Designing an antibody Fv against a bacterial YcfA family protein

A tryptophan, set in a loop between a glycine and a proline, is the most distinctive residue of this site on a bacterial YcfA family protein. Around it, strands and helices present a mixture of nonpolar and charged side chains. Nothing here has been assayed: the structures and all effects on binding are a model's predictions.

Target: MNWPSVKARQVLAALFRLGWVEIRQCGSHKTLARTGWPNYIWAFSDGDELGRKMLSRIAKHTGLTPEDL

Starting design: VH: QVQLVQSGAEVKKPGASVKVSCKASGYTFTNSYIHWVRQAPGQGLEWMGRINANLGYTKYAPRLQDRVTMTRDTSTSTVYMELSSLRSEDTAVYYCAREIFTDDGSSWYWGQGTTVTVSS VL: DVVMTQSPLSLPVTLGQPASISCKSSQSLLNSYGKNALNWFQQRPGQSPRRLIYEASNRDSGVPDRFSGSGSGTDFTLKISRVEAEDVGVYYCMQSYQATLTFGQGTRLEIK

This is the structural model for those sequences.
């Protein structure tokens, strides 16, 4: 898997296209839900740069792939 | 108490388009998907696609993606499914289904169905 | 797309007896959390569908405990321990592993 460095807002938009929805927001934290997956806490600010290691961790918890952006 | 009310039955000719509405009762539209599922006479369920009710992101079944468009109007809590270039095999009951997400998982609520008949 | 195959397609059952419906997916539905993205829906005659089971084995709210789901990966089963008259209808499995959802072809349950 070859992950580019991307802004957090781009990753979040990809999660929404993949099937995640926001069910709650408290401050900078969003609780995301997806059918068949445990809820996931999104704690990044939109402008945060996410590198390969963090994207791999997000992918493990969300089903995100590099093809999803 | 959660209700989805769909628009009425439609009769269309081949080549036309149909637009079916689905209005959700209640306060919150934001933490849900609206799915569209159709069922031809005597046949099984076919998932057509879904729309994220809050943000408008869509995912369509590959078989239909060149003919289906889903939109929403958050001010009226209504979603729409438009199917173009209708054929006789598009004759079906069209259901909307709301998947509402909470901390404890999701719940599904179904509209009453809208019969669309495509005949020449 | 993930293909969902149900068997049998028609299931006549004597009232009070058990029923078992099989669903097989063309790829694994098991995610990294050990959960299977497999759902069961019921459609009674003349009614809209309703979900019975999610994550292969979890009953939805209000679903009688005579319904149970089991299986993992590619092979799944819906069981009804004692069939009642109200259970007549068509049962569908549906995978929610992919963004594109797909149903099985359905199993018609009838009282013989």
């Amino acid at each position: 898997m070859n992950w580019p460095s991307v802004k957090a807002r781009q990753v979040l938009a990809a999660l929404f296209r993949l099937g995640w929805v926001e069910i709650r927001q408290c401050g900078s934290h969003k609780t995301l839900a997806r059918t068949g997956w445990p809820n996931y806490i999104w704690a990044f600010s939109d402008g945060d740069e996410l590198g390969r290691k963090m994207l791999s961790r997000i992918a493990k918890h969300t089903g995100l792939t590099p093809e999803d952006l | 108490q959660v209700q989805l009310v769909q628009s009425g039955a439609e009769v269309k000719k081949p080549g036309a388009s149909v637009k079916v509405s689905c209005k959700a009762s209640g306060y919150t539209f934001t933490n849900s998907y609206i799915h569209w599922v159709r069922q031809a006479p005597g046949q099984g369920l076919e998932w057509m696609g879904r729309i994220n009710a809050n943000l408008g992101y869509t995912k369509y079944a590959p078989r239909l993606q060149d003919r289906v468009t889903m939109t929403r109007d958050t001010s009226t809590s209504t979603v729409y499914m438009e199917l173009s270039s209708l054929r006789s095999e598009d004759t079906a009951v069209y259901y909307c289904a709301r998947e509402i997400f909470t901390d404890d998982g999701s719940s599904w609520y179904w509209g009453q169905g809208t019969t669309v008949t495509v005949s020449s | 797309d993930v293909v969902m195959t149900q068997s049998p397609l028609s299931l006549p059952v004597t009232l009070g007896q058990p029923a078992s419906i099989s669903c097989k997916s063309s790829q694994s539905l098991l995610n990294s959390y050990g959960k299977n993205a497999l759902n069961w829906f019921q459609q009674r005659p003349g009614q809209s569908p309703r979900r019975l089971i999610y994550e292969a084995s979890n009953r939805d709210s209000g679903v009688p405990d005579r319904f149970s789901g089991s299986g993992s990966g590619t092979d799944f089963t819906l069981k009804i321990s004692r069939v009642e008259a109200e259970d007549v209808g068509v049962y569908y499995c549906m995978q929610s592993y992919q963004a594109t959802l797909t149903f099985g072809q359905g199993t018609r349950l009838e009282i013989k």

Numbering runs sequentially along each chain and follows no antibody scheme. Binder residues carry the label VH or VL, and all others belong to the target.

1. Take S to N at position 96 of VL, in CDR-L3, where the serine only grazes target T35. Does binding get worse or better? Prediction: worse, most likely. The asparagine brushes R34 and T35 without holding either, so it may add polar bulk with no hydrogen bond in return.

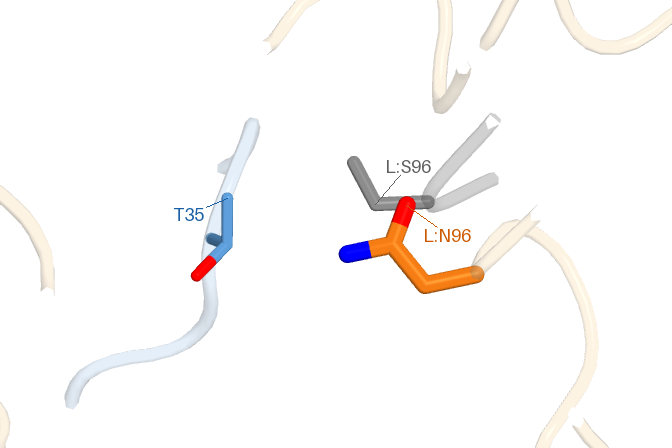
S to N at VL position 96 beside target T35, with the old side chain gray, the new one orange and the target blue. Here and below, any dashes link polar atoms that lie close in one sampled model; a bond that most other predictions lack is treated as absent in the text.

2. VH N52, in CDR-H2, lightly touches target W20 and V21. Would N to D at position 52 improve on the starting design? Prediction: no, a setback. The aspartate skims only W20, and VL N31 loses its hydrogen bond to the G36 backbone. A negative charge probably sits poorly beside these nonpolar residues.

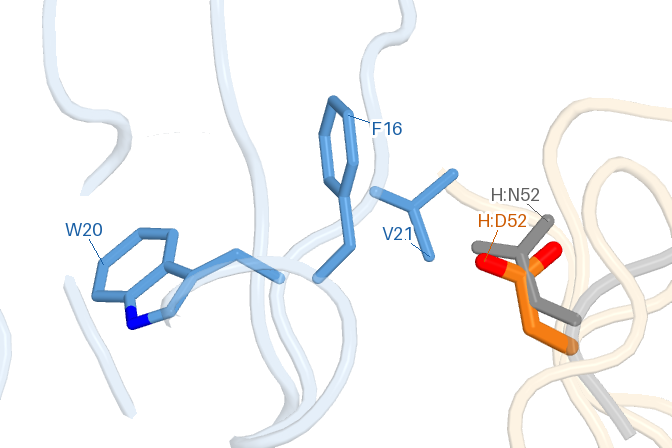
N to D at VH position 52, with target F16, W20 and V21.

3. This variant pairs D to I at position 103 of VH with A to E at position 99 of VL. The CDR-H3 aspartate forms a salt bridge with target R24 and a hydrogen bond with N39, while the CDR-L3 alanine rests on L18. Would you anticipate weaker binding? Prediction: yes, weaker binding is expected. The model cannot place this variant reliably, so its contacts are unknown. Removing a charge pair or putting a charge against leucine could each be responsible.

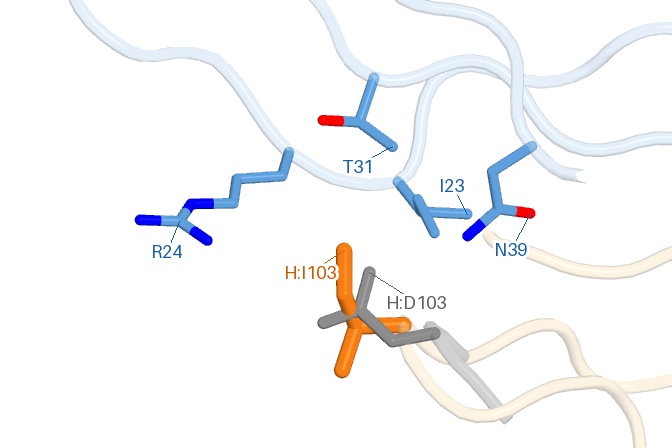
D to I at VH position 103, with target I23, R24, T31 and N39.

4. VH Y33, in CDR-H1, hydrogen-bonds to the backbone of target G19 and W20 and lies against G19 and V21. Does Y to A at position 33 strengthen or weaken the complex? Prediction: it strengthens it, and the substitution is kept. The alanine hardly reaches V21, but VH E99 now packs against T35 and the VH T102 backbone bonds to N39. The local losses do not explain the gain; perhaps removing the ring lets neighbouring loops settle better.

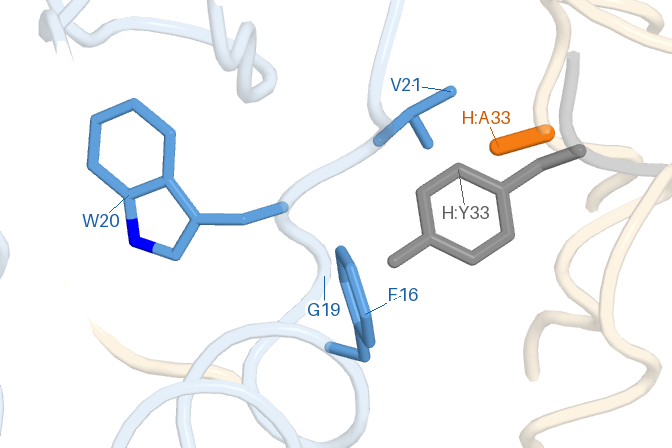
Y to A at VH position 33, with target F16, G19, W20 and V21.

5. In the best design so far, VL Y33 of CDR-L1 leans on target P38 and H61. Is Y to M at position 33 neutral for binding? Prediction: no, it is beneficial, and it is carried forward. Methionine covers W37 as well as P38 and H61, while VH S106 bonds to T35 and VL N31 to the G36 backbone. A flexible nonpolar chain plausibly follows this surface better than a rigid ring.

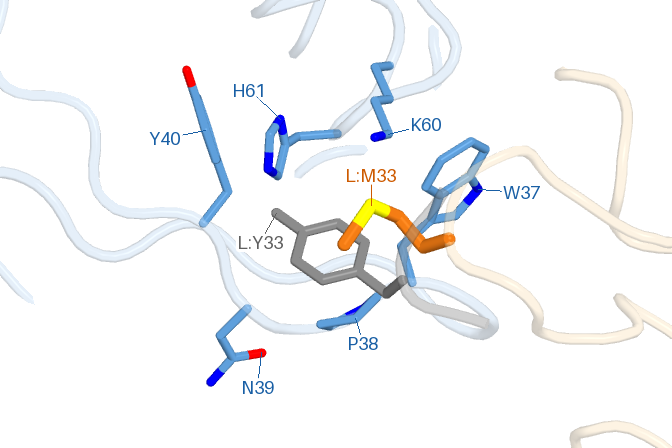
Y to M at VL position 33, with target W37, P38, K60 and H61.

6. VL M33 now spans target W37, P38 and H61. Does binding get better or worse with M to S at position 33? Prediction: most likely worse, so methionine stays. Serine keeps only P38, and the hydrogen bonds that arrived with methionine disappear. It seems too short to reach across the patch.

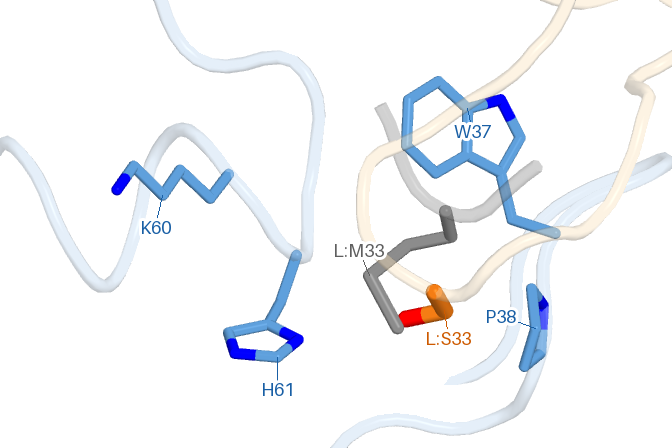
M to S at VL position 33, with target W37, P38, K60 and H61.

7. In the same loop, VL N31 bonds to the backbone of target G36 and touches W37. Would N to D at position 31 improve on the best design so far? Prediction: no, it is a step back. Aspartate still touches W37 but loses the bond. The likely reason is that an amide can donate a hydrogen bond to a backbone carbonyl, whereas a carboxylate cannot.

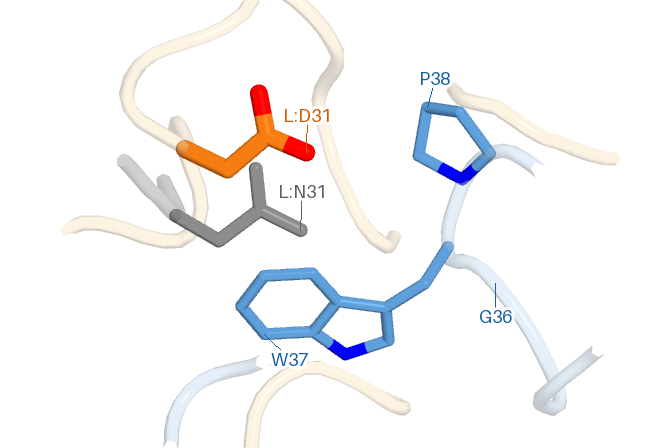
N to D at VL position 31, with target G36, W37 and P38.

8. Now combine L to I at position 55 of VH with M to Y at position 33 of VL. The CDR-H2 leucine sits on target F16, and the methionine on W37, P38 and H61. Should we expect this variant to bind less well? Prediction: yes, far less well. Isoleucine keeps F16; tyrosine keeps P38 and H61 and bonds to the H61 backbone, but gives up W37. Undoing the earlier gain probably contributes, though the branched isoleucine may also cost something.

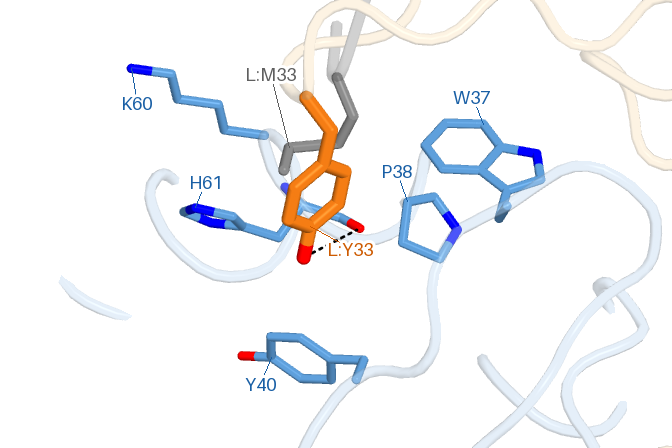
M to Y at VL position 33, with target W37, P38, Y40, K60 and H61.

9. VH N31, in CDR-H1, touches target I23, and VH Y57, in CDR-H2, covers A13, F16 and R17 on a helix. Do N to M at position 31 and Y to D at position 57 together strengthen or weaken the complex? Prediction: they weaken it greatly. Methionine still meets I23, but aspartate retains only F16. Losing the broad aromatic face is a plausible cause, although this variant cannot separate the two substitutions.

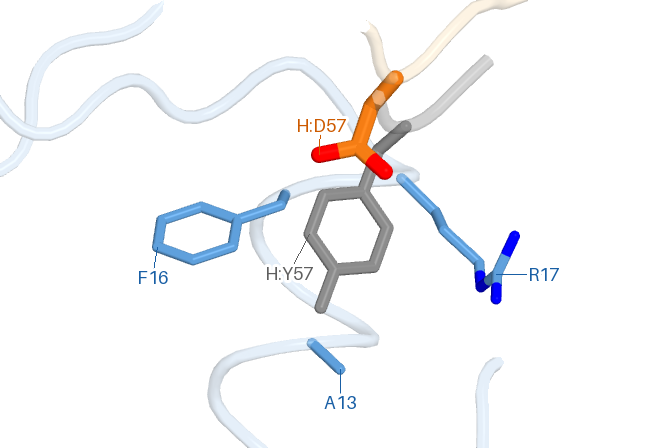
Y to D at VH position 57, with target A13, F16 and R17.

10. VH E99, in CDR-H3, hydrogen-bonds to target T35. Is E to S at position 99 a neutral change? Prediction: no, it is severely detrimental. Serine scarcely reaches T35, and VH S106 also lets go of it. A new bond from VH W108 to T35 apparently cannot replace what the long, charged glutamate provides.

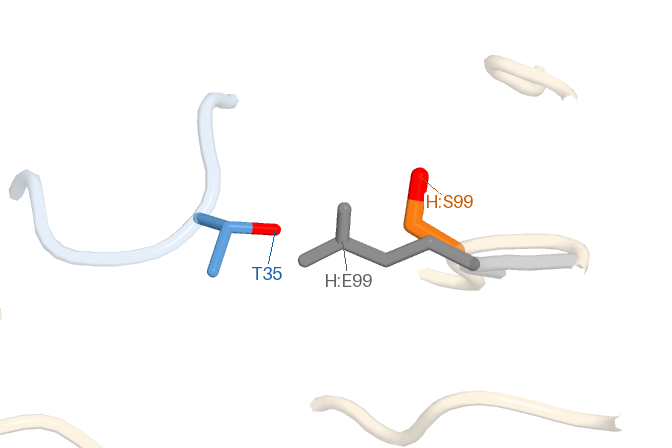
E to S at VH position 99, with target T35.

11. VH K59, in CDR-H2, makes glancing contact with target R17. Can you say whether K to E at position 59 makes binding worse or better? Prediction: worse, most likely. Opposite charges look attractive on paper, yet the glutamate forms no salt bridge with R17. VH F101 loses contact with T35, but the contacts offer no clear explanation.

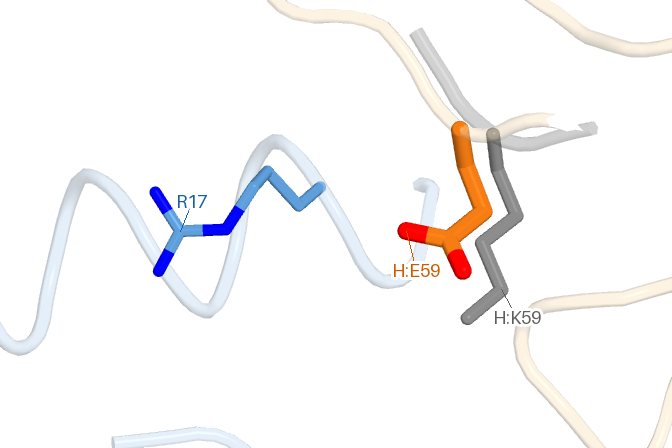
K to E at VH position 59, with target R17.

12. Return to VH Y57, lying across target A13, F16 and R17. Would Y to R at position 57 give us a better binder? Prediction: no, a setback. Arginine keeps F16 and R17 but loses A13, and VH R50 loses its bond to the R17 backbone. Both charged replacements tried here cover less of the helix, which suggests that it suits an uncharged ring.

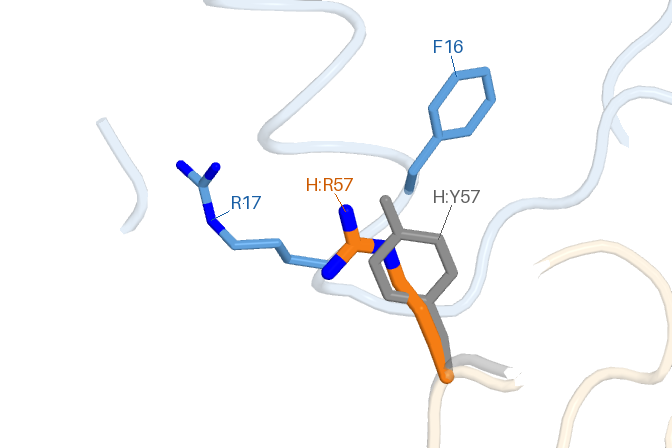
Y to R at VH position 57, with target F16 and R17 and the old binder laid onto the new pose.

13. VH N31 rests against target I23. Would you anticipate weaker binding from N to V at position 31? Prediction: yes, weaker binding is anticipated. Valine touches I23 just as asparagine does, and no other contact changes, so the cause is unclear. A nonpolar neighbour does not guarantee that a nonpolar substitution helps.

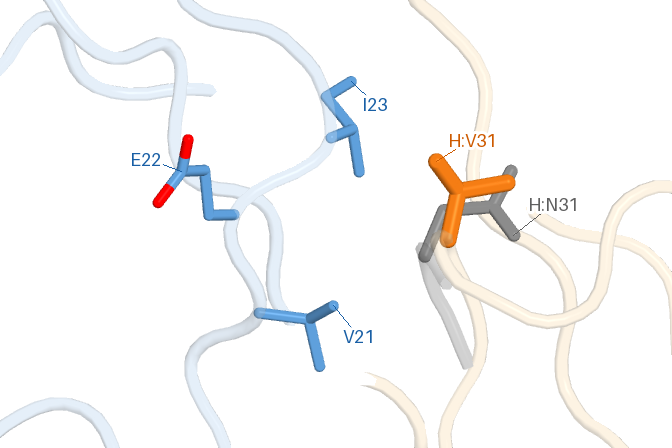
N to V at VH position 31, with target V21, E22 and I23.

14. VH L55 sits against target F16. Does L to F at position 55 strengthen or weaken the complex? Prediction: it does neither, and leucine stays. The ring keeps F16 and extends to E22, and VH N52 bonds to the W20 backbone. The extra reach may earn little because phenylalanine has no polar group to offer a carboxylate.

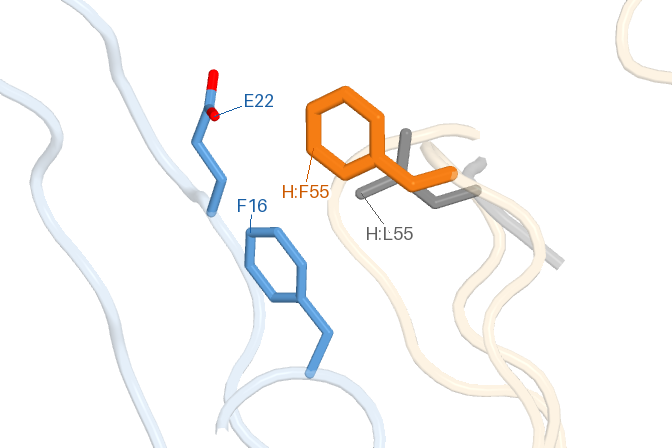
L to F at VH position 55, with target F16 and E22.

15. VL Y97, in CDR-L3, hydrogen-bonds through its backbone to target R34. Is Y to R at position 97 neutral as far as binding goes? Prediction: yes, about neutral, and it is not adopted. The bond is lost, and arginine merely brushes R34 and W37, so this position probably contributes little.

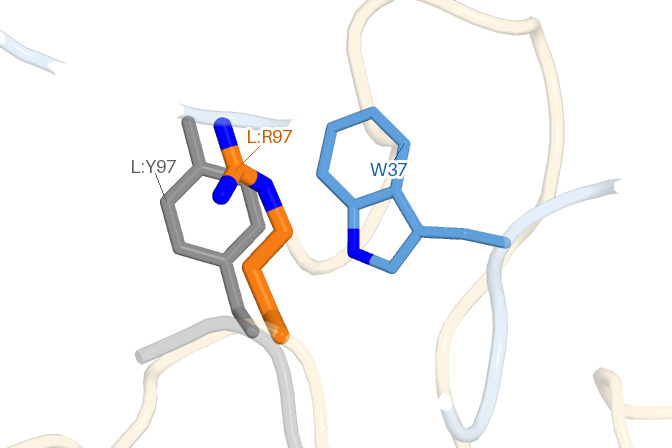
Y to R at VL position 97, with target W37.

16. In CDR-H2, VH N54 has no lasting contact with the target, while VH L55 touches F16. Is binding worse or better with N to K at position 54 plus L to Y at position 55? Prediction: better, most likely, and both are kept. Lysine forms a salt bridge with E22. Tyrosine packs against F16 and E22 and hydrogen-bonds to E22 and K30, while VH N31 and VH N52 gain bonds to the target backbone. Since phenylalanine alone is neutral, the polar contacts probably matter, but neither substitution can be credited separately.

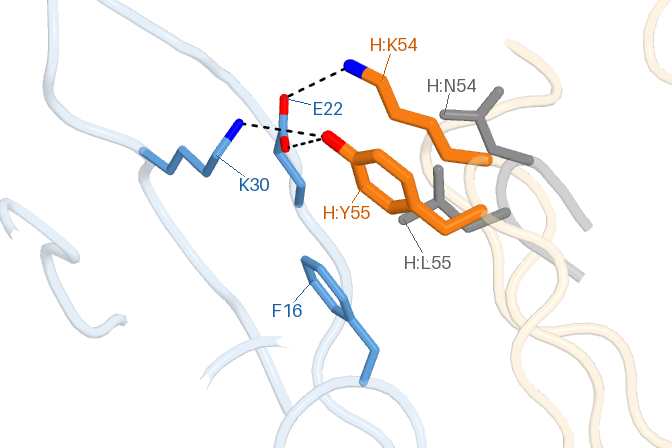
N to K at VH position 54 and L to Y at VH position 55, with target F16, E22 and K30.

17. VH N31 now both touches target I23 and bonds to its backbone. Would N to R at position 31 improve on the best design so far? Prediction: no, it is a lateral change, and asparagine stays. Arginine keeps the packing but loses the bond, while VL Y54 gains contact with T35. These small changes may cancel out.

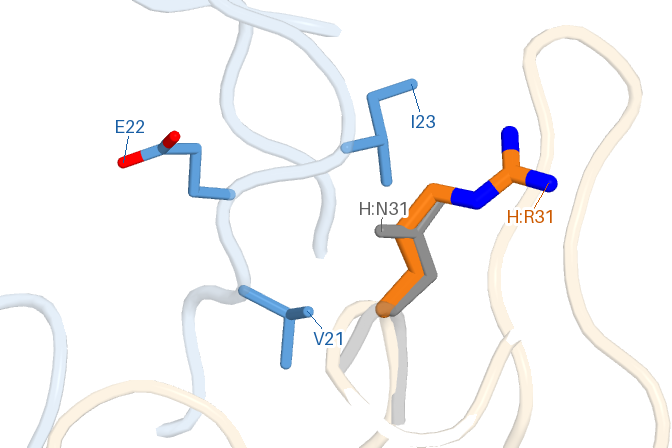
N to R at VH position 31, with target V21, E22 and I23.

The best design overall is variant 16, which is predicted to bind far better than the start and has a confidently modelled interface. In VH it carries Y to A at position 33, N to K at position 54 and L to Y at position 55. In VL it carries Y to M at position 33.

Final design: VH: QVQLVQSGAEVKKPGASVKVSCKASGYTFTNSAIHWVRQAPGQGLEWMGRINAKYGYTKYAPRLQDRVTMTRDTSTSTVYMELSSLRSEDTAVYYCAREIFTDDGSSWYWGQGTTVTVSS VL: DVVMTQSPLSLPVTLGQPASISCKSSQSLLNSMGKNALNWFQQRPGQSPRRLIYEASNRDSGVPDRFSGSGSGTDFTLKISRVEAEDVGVYYCMQSYQATLTFGQGTRLEIK

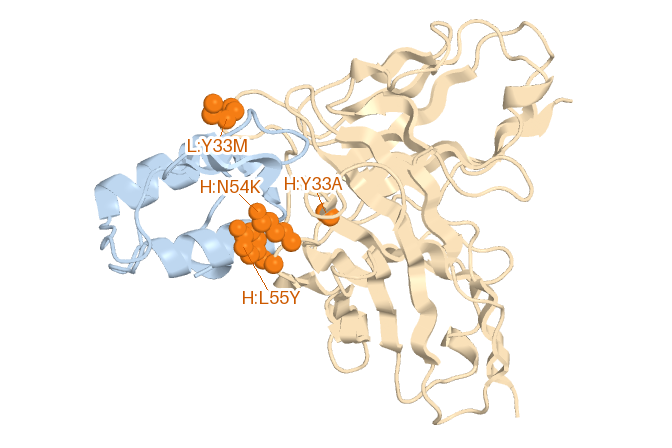
The final complex, with the target pale blue, the binder pale orange and the side chains that differ from the start as orange spheres.

So what does this target want from a binder? Along the target loop from T35 to P38, the predictions favor a glutamate at VH 99 to bond with T35, an amide at VL 31 for the G36 backbone, and a long, flexible nonpolar side chain at VL 33 to cover W37, P38 and nearby H61. Around F16, they favor tyrosine at VH 57 against the helix, a small residue at VH 33, and lysine at VH 54 together with tyrosine at VH 55 to engage E22 and K30. The modelled interface also rests on VH R50 and VH F101, which no variant tests, and on the salt bridge from VH D103 to R24, tested only alongside another substitution.

The predictions argue against shortening VH E99 or VL M33, placing a charge at VH 57, and introducing acids at VH 52, VH 59 or VL 31. Valine at VH 31 and asparagine at VL 96 are also disfavored. A new charge appears most promising where it can reach a partner on the target, since an opposite charge merely nearby does not seem to be enough.